# Fitting a helical minibinder to a bacterial transcriptional repressor

The site on this bacterial transcriptional repressor mixes hydrophobic helical surface with charged side chains and a loop with exposed backbone. A binder has to cover the greasy parts while compensating any polar groups it takes away from water. All structures and binding effects here come from a predictive model, not from experiments.

Target sequence: MKYRIEGLTEKLLNRNIKPSYQRIRILEYLDNHRIHPTVDRIFIDLQKEIPTLSKTTIYNTLNIFMDAGLVRVITIEDNETRYDIDTSDHGHFKCDECGEIYDFQINIEDIKPIGLSNFKITDKSVYFRGVCESCLNKH

Starting binder: GNEEDEEREFILAMQLADRAWDLSEELRRRARREGRRFSRSEARFLSEADRAINRLYARAFNGEINPDDLDEIRRMIRRFRRLLA

Backbone model:
């Protein structure tokens, strides 16, 4: 049933976020479609079922989710913001040939930058770029 | 058809839950602005309303909307409006 969303309602309620229909559907989309979507992609896919959904609503909803720690921004490219419901400590790899973004496990806290000893670090992210296994096997 | 009726019932439940949530938040914001504490009766009502609102959301998303839940929320909305009047 498309209105059954296990655990997502409780995630919002536990963070004192009103679990409105559109908010739940956006969170469900991120949970079911681990494709690192942009706002445009979320809009195109969800407006088929929610004709009144706007990009502004999606943007505002994602900001609420980010502020609550439910979603994080992936900033691997400057002009395209992507979103990830998986807030666990992991990295992202982008293939320069096919454009696919892969998740991988890494302990980001083990990364010790040289030259930043008197800096307050408020965010750490790990991004790699290169050519993925699939594209390498095309040779 | 049955799918249209179920969708309309879901939309109604969500609208009622959203309204009750917004009224509860408004009452709490007003109290903070005025430096007012809630009476024991008001505090009990707010606690009961929180549980009822959460129950309605959970049941609506699980497809288990109950007429008693709707009536309870309608009663709470009327109480919120009186408190905010």
């Amino acid at each position: 049933m498309k209105y059954r969303i296990e655990g997502l309602t409780e995630k919002l309620l536990n963070r004192n976020i009103k679990p409105s229909y559109q908010r739940i559907r956006i969170l469900e989309y991120l949970d079911n479609h681990r494709i690192h979507p942009t706002v445009d992609r979320i809009f195109i896919d969800l407006q088929k079922e929610i004709p009144t959904l706007s990009k502004t609503t999606i943007y505002n909803t994602l900001n609420i989710f980010m502020d609550a720690g439910l979603v994080r921004v992936i900033t691997i490219e400057d002009n395209e913001t992507r979103y990830d419901i998986d807030t666990s400590d992991h990295g992202h790899f982008k293939c320069d040939e096919c454009g696919e973004i892969y998740d991988f496990q890494i302990n980001i806290e083990d990364i010790k930058p040289i030259g930043l000893s008197n800096f307050k670090i408020t965010d750490k992210s790990v991004y790699f770029r290169g050519v993925c296994e699939s594209c390498l096997n095309k040779h | 058809g049955n799918e249209e009726d179920e969708e309309r019932e879901f939309i109604l439940a969500m609208q009622l839950a959203d309204r009750a949530w917004d009224l509860s938040e408004e009452l709490r914001r007003r109290a903070r602005r005025e430096g007012r504490r809630f009476s024991r009766s008001e505090a009990r009502f707010l606690s009961e309303a929180d549980r009822a609102i959460n129950r309605l959301y959970a049941r609506a998303f699980n497809g288990e909307i109950n007429p008693d839940d709707l009536d309870e929320i309608r009663r709470m909305i009327r109480r919120f409006r009186r408190l905010l009047a």

The 85-residue binder initially uses F10, M14, W21 and D22 on helix 1 to follow the target from N16 to Y21, while helix 2 contributes N54, Y57 and F61. Mutations are always in the binder, and each variant is compared with the parent sequence, meaning the best design so far.

## 1. N2→P

N2→P is predicted to be neutral. Neither residue makes a lasting target contact from the start of helix 1, where proline is usually easy to accommodate. The parent sequence stays.

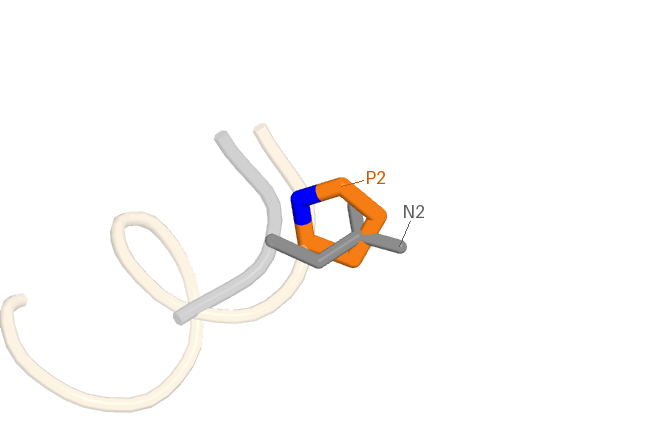
N2→P, with the old binder overlaid on the new pose, the old side chain gray, the new one orange and no target residue (blue elsewhere) near enough to draw. The close-ups each come from a single predicted structure, whose polar contacts are dashed; the description keeps to bonds found in a majority of the models.

## 2. W21→F/Y57→E/F61→Y

The predicted effect of W21→F/Y57→E/F61→Y is strongly negative. In the parent sequence, W21 covers target N16, I17 and K18, Y57 lies against K18 and P19, and F61 meets I5, T9, Y21 and I24. The variant cannot be placed reliably. Disrupted aromatic packing is a plausible cause, but no single mutation can be blamed.

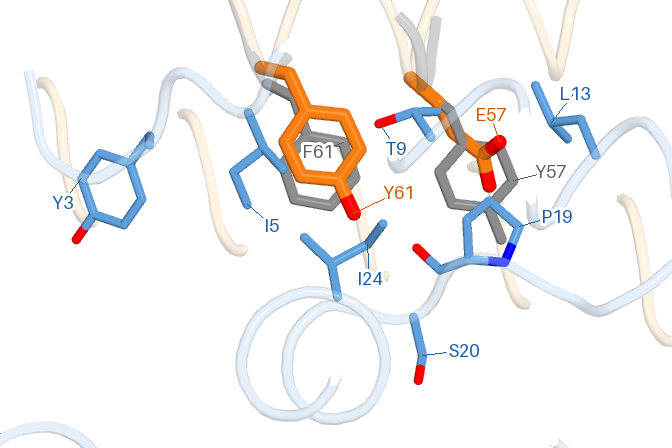
F61→Y and Y57→E overlaid on the earlier pose, near target I5, T9, P19 and I24.

## 3. F10→A/N54→E/Y57→L

With F10→A/N54→E/Y57→L, predicted affinity falls sharply. The mutations remove the rings that touch target Y21 and K18/P19 and put a charge where N54 meets the hydrophobic target L13. Any of these could hurt, and no dependable complex emerges to distinguish them.

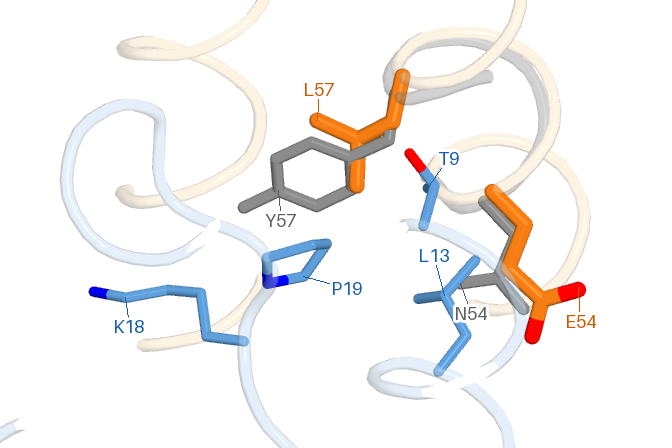
Y57→L and N54→E overlaid on the earlier pose, with target T9, L13, K18 and P19.

## 4. N54→M

N54→M is computed to be unfavorable. Asparagine rests against target L13, which might seem a natural partner for methionine, yet the variant's binding geometry becomes uncertain. The contacts do not explain why.

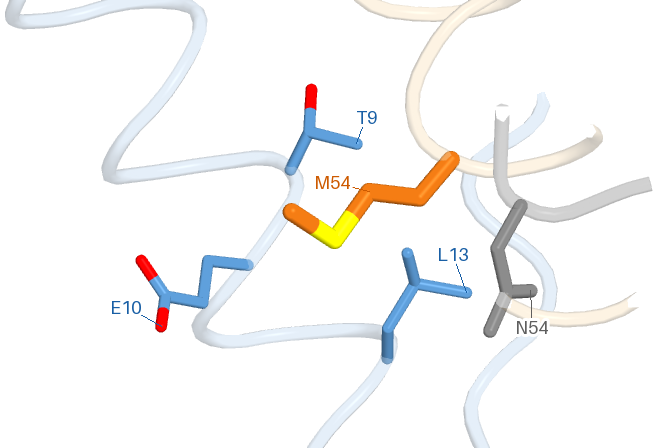
N54→M beside target T9, E10 and L13.

## 5. D22→P/Y57→L/N62→R

D22→P/Y57→L/N62→R is predicted to be highly deleterious. D22 normally forms a salt bridge with target K18, Y57 packs against the same loop, and N62 has no stable partner. The new arrangement is unresolved, though losing an ion pair and a ring while putting proline inside helix 1 offers several likely penalties.

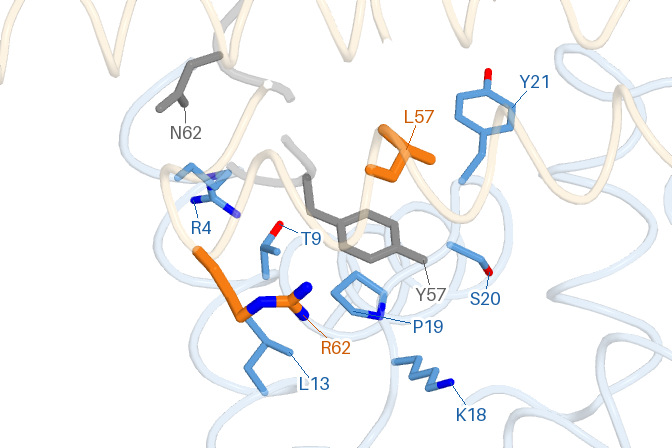
Y57→L and N62→R, with target residues including R4, K18, P19 and Y21.

## 6. M14→E

Predicted affinity rises greatly with M14→E, and this variant becomes the parent sequence. Methionine lies against target S20 and Y21, whereas glutamate only grazes P19 and S20. The binder repositions: its E7 reaches target Y21 and its F10 adds S20 and I24, although F61 leaves target T9.

The benefit may come from this new seating. Glutamate also lies near the start of a target helix, where free backbone NH groups generally favor a negative charge.

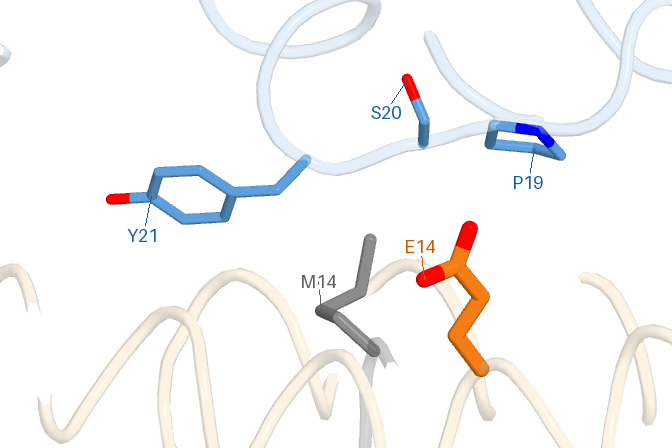
M14→E beside target P19, S20 and Y21.

## 7. E7→M/A58→I/I65→A

For E7→M/A58→I/I65→A, the predicted effect is negative. Position 7 loses target Y21, and loop position 65 remains unengaged. On helix 2, A58 sits against target I5 and E6, but isoleucine meets E6, E10 and L13 in a shifted pose that strips binder F10 of its contacts. Bulk at 58 is a suspect, though it is not isolated here.

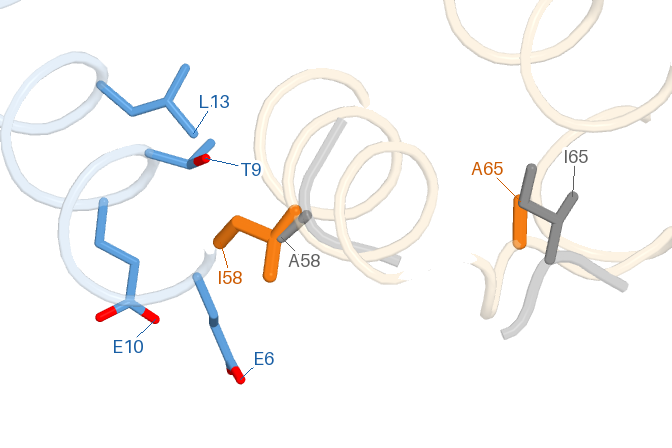
A58→I and I65→A with target E6, T9, E10 and L13, the old binder overlaid on the new pose.

## 8. R44→E/N54→S/N62→A

R44→E/N54→S/N62→A is predicted to be beneficial, and all three mutations join the parent sequence. N54 hydrogen bonds to target T9 and the backbone of E6 and E10, while the smaller serine simply nestles against those residues. Position 44 has no persistent contact either way, and position 62 gives up a glancing touch on target K2 and I5.

As the binder resettles, E14 gains a hydrogen bond to the target Y21 backbone, D18 reaches target K18, and W21 adds target P19. These gains may outweigh the packing lost by binder E7 and F10.

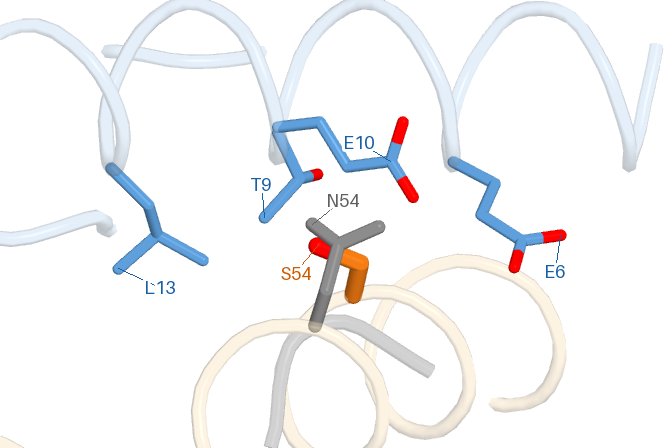
N54→S against target E6, T9, E10 and L13.

## 9. A58→W

A58→W makes predicted affinity fall steeply. Tryptophan keeps alanine's target neighbors K2, I5 and E6 and adds T9. However, binder E25 loses its hydrogen bond to target N16, I53 leaves target L13, and S54 leaves target E6. The large ring probably props the surfaces apart.

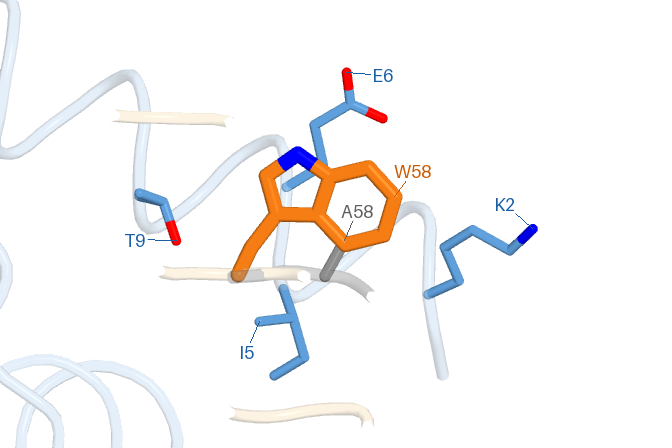
A58→W among target K2, I5, E6 and T9.

## 10. R51→M/A58→R/F61→W

R51→M/A58→R/F61→W is computed to be very unfavorable. Position 51 loses a faint contact with target E10, R58 forms a salt bridge to that glutamate, and W61 misses target R25. The binder moves, separating D18, E25 and D50 from target K18, N16 and L13, respectively. A new ion pair apparently cannot pay for the combined disruption.

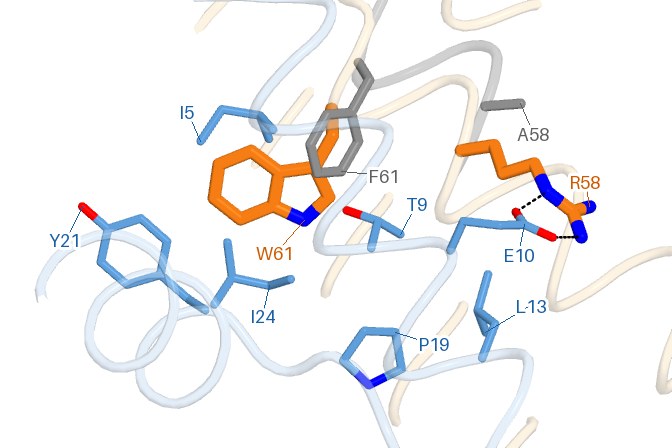
F61→W and A58→R near target I5, E10, L13 and Y21, the old binder overlaid on the new pose.

## 11. D50→S

The predicted effect of D50→S is large and negative. Aspartate on helix 2 leans on target L13, and with serine there is no trustworthy placement of the binder. That contact alone hardly explains so big a loss.

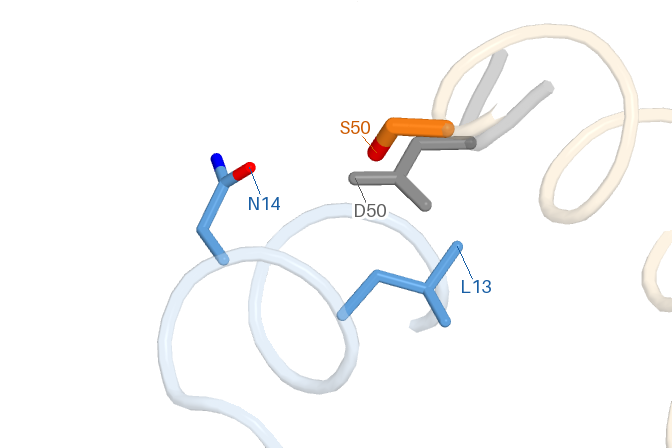
D50→S near target L13 and N14.

## 12. D22→W

Predicted affinity is essentially unchanged by D22→W, which is not kept. Tryptophan trades the salt bridge with target K18 for packing against that lysine, while binder D18 takes over the ion pair. The neighboring acid seems to provide a backup.

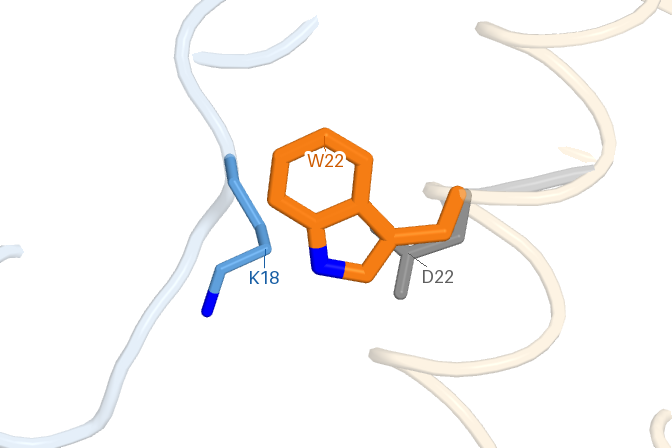
D22→W beside target K18.

## 13. F10→S

F10→S is predicted to be strongly deleterious. Serine does not maintain phenylalanine's contact with target Y21, and binder D18, D50 and S54 also lose contacts. The ring may therefore help position both helices.

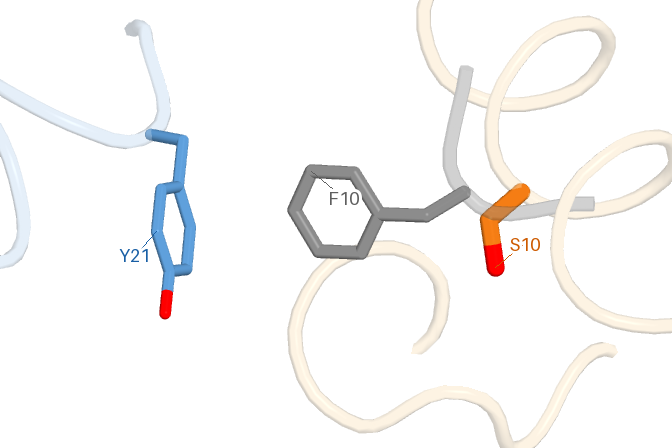
F10→S near target Y21.

## 14. A58→I

On its own, A58→I is computed to be highly unfavorable. Isoleucine abandons target K2 and I5, keeps E6 and picks up L13. The displaced binder loses the packing of F10 on target Y21, D18 on K18 and W21 on P19. Like the other substitutions at 58, this suggests there is room only for a small side chain.

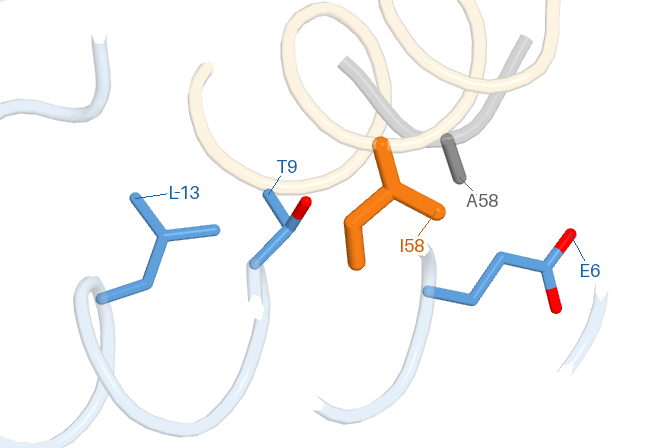
A58→I with target E6, T9 and L13, the old binder overlaid on the new pose.

## 15. S54→N

The reversion S54→N sends predicted affinity down sharply. Asparagine recovers its hydrogen bonds to target T9 and the E6 and E10 backbone. Meanwhile, binder E14 loses its bond to target Y21, E25 loses N16, and W21 loses P19.

This isolates serine as important among the mutations of variant 8. Its small size probably lets helix 1 seat properly, which appears to matter more than local hydrogen bonds.

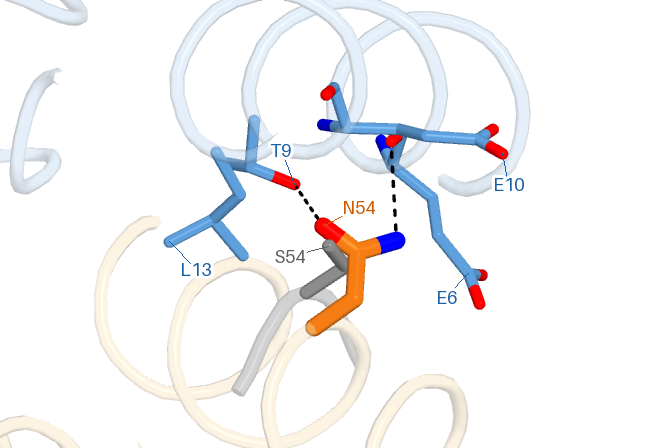
S54→N against target E6, T9, E10 and L13.

## 16. F61→L

F61→L has a strongly negative predicted effect. Leucine retains target I5 and Y21 but no longer reaches I24 and R25. Hydrophobicity alone seems insufficient without the reach and flat shape of the phenyl ring.

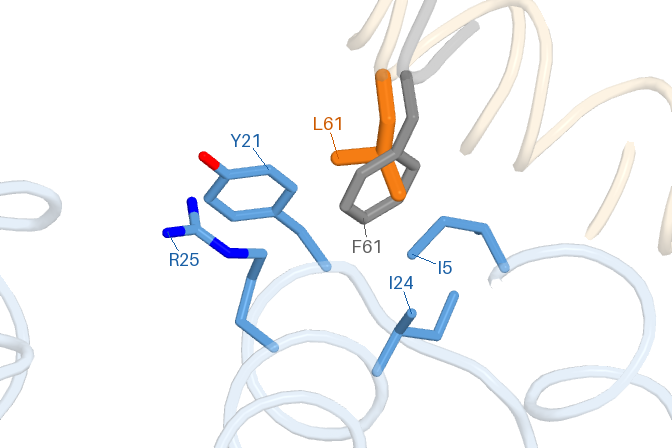
F61→L among target I5, Y21, I24 and R25.

## 17. E25→L

E25→L is predicted to be very deleterious. Leucine's side chain cannot replace glutamate's hydrogen bond to target N16 and merely brushes it. Further along helix 1, F10 and E14 lose their interactions with target Y21, suggesting that E25 helps align the whole helix.

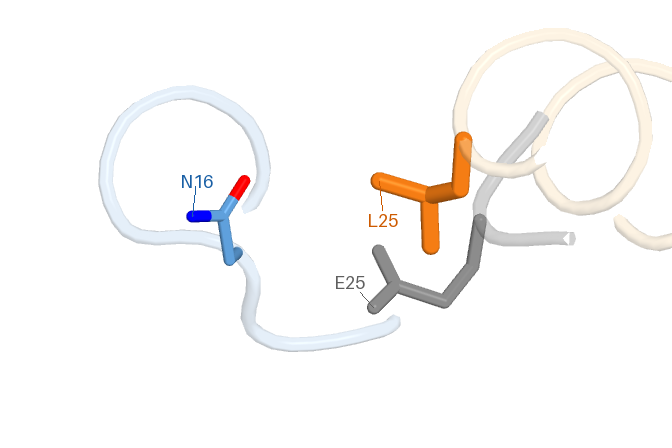
E25→L beside target N16.

## 18. E14→R

With E14→R, predicted affinity falls a long way. Glutamate hydrogen bonds to the target Y21 backbone, while the arginine variant finds no convincing binding mode. A preference for a negatively charged acceptor would explain why both methionine and arginine fare worse here.

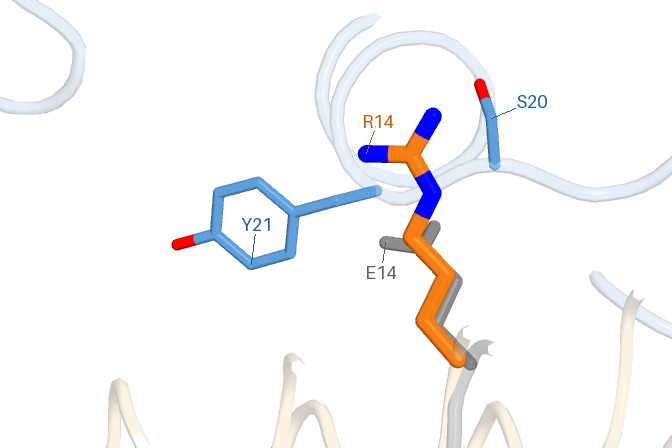
E14→R near target S20 and Y21.

## 19. D18→E

D18→E is computed to be neutral and is not adopted. Both acids rest against target K18, so the extra methylene appears to be tolerated.

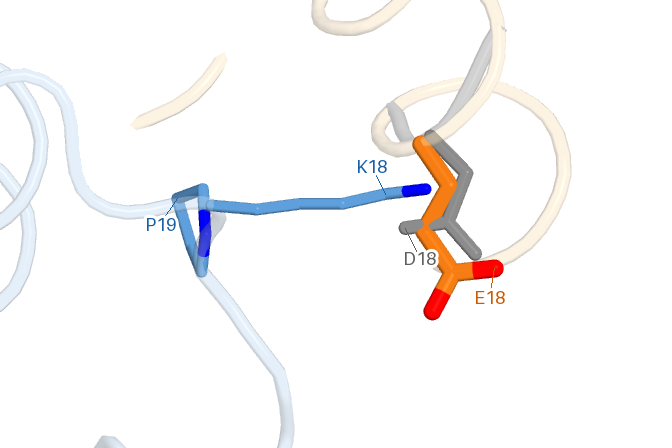
D18→E beside target K18 and P19.

## What this target wants from a binder

The best design is variant 8, carrying M14→E/R44→E/N54→S/N62→A. Its interface is confidently modelled, and its predicted binding is far better than that of the start.

Final sequence: GNEEDEEREFILAEQLADRAWDLSEELRRRARREGRRFSRSEAEFLSEADRAISRLYARAFAGEINPDDLDEIRRMIRRFRRLLA

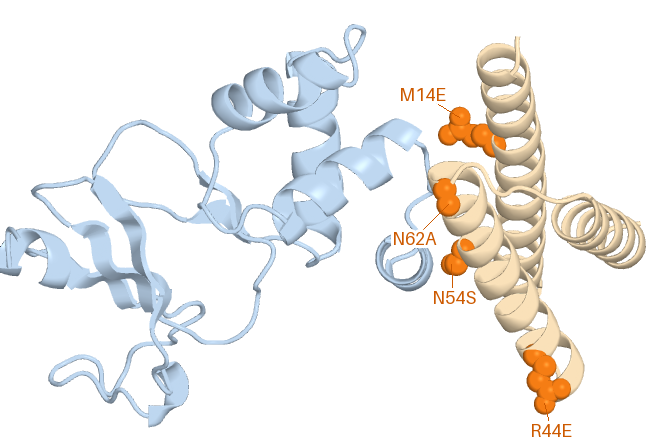
The final complex, with the target pale blue, the binder pale orange and side chains that differ from the start as orange spheres.

On binder helix 1, the predictions favor aromatic packing combined with well-placed acids. F10 covers target Y21, E14 bonds to its backbone, and E25 bonds to target N16. W21 spans the target loop from N16 to P19, though it is never mutated alone. Around target K18 there is more freedom, since either glutamate at 18 or tryptophan at 22 is tolerated.

On helix 2, they favor small residues, S54 and A58, against the target's first helix, and phenylalanine at 61 across target I5, Y21, I24 and R25. Binder D50 and I53 meet target L13. Y57, also never changed alone, packs near the target loop and bonds to the P19 backbone.

The predictions argue against adding bulk at 54 or 58, shrinking the rings at 10 or 61, and giving up the acids at 14, 25 or 50. Extra contacts at one position tend to be a poor trade when they cost the other helix its fit.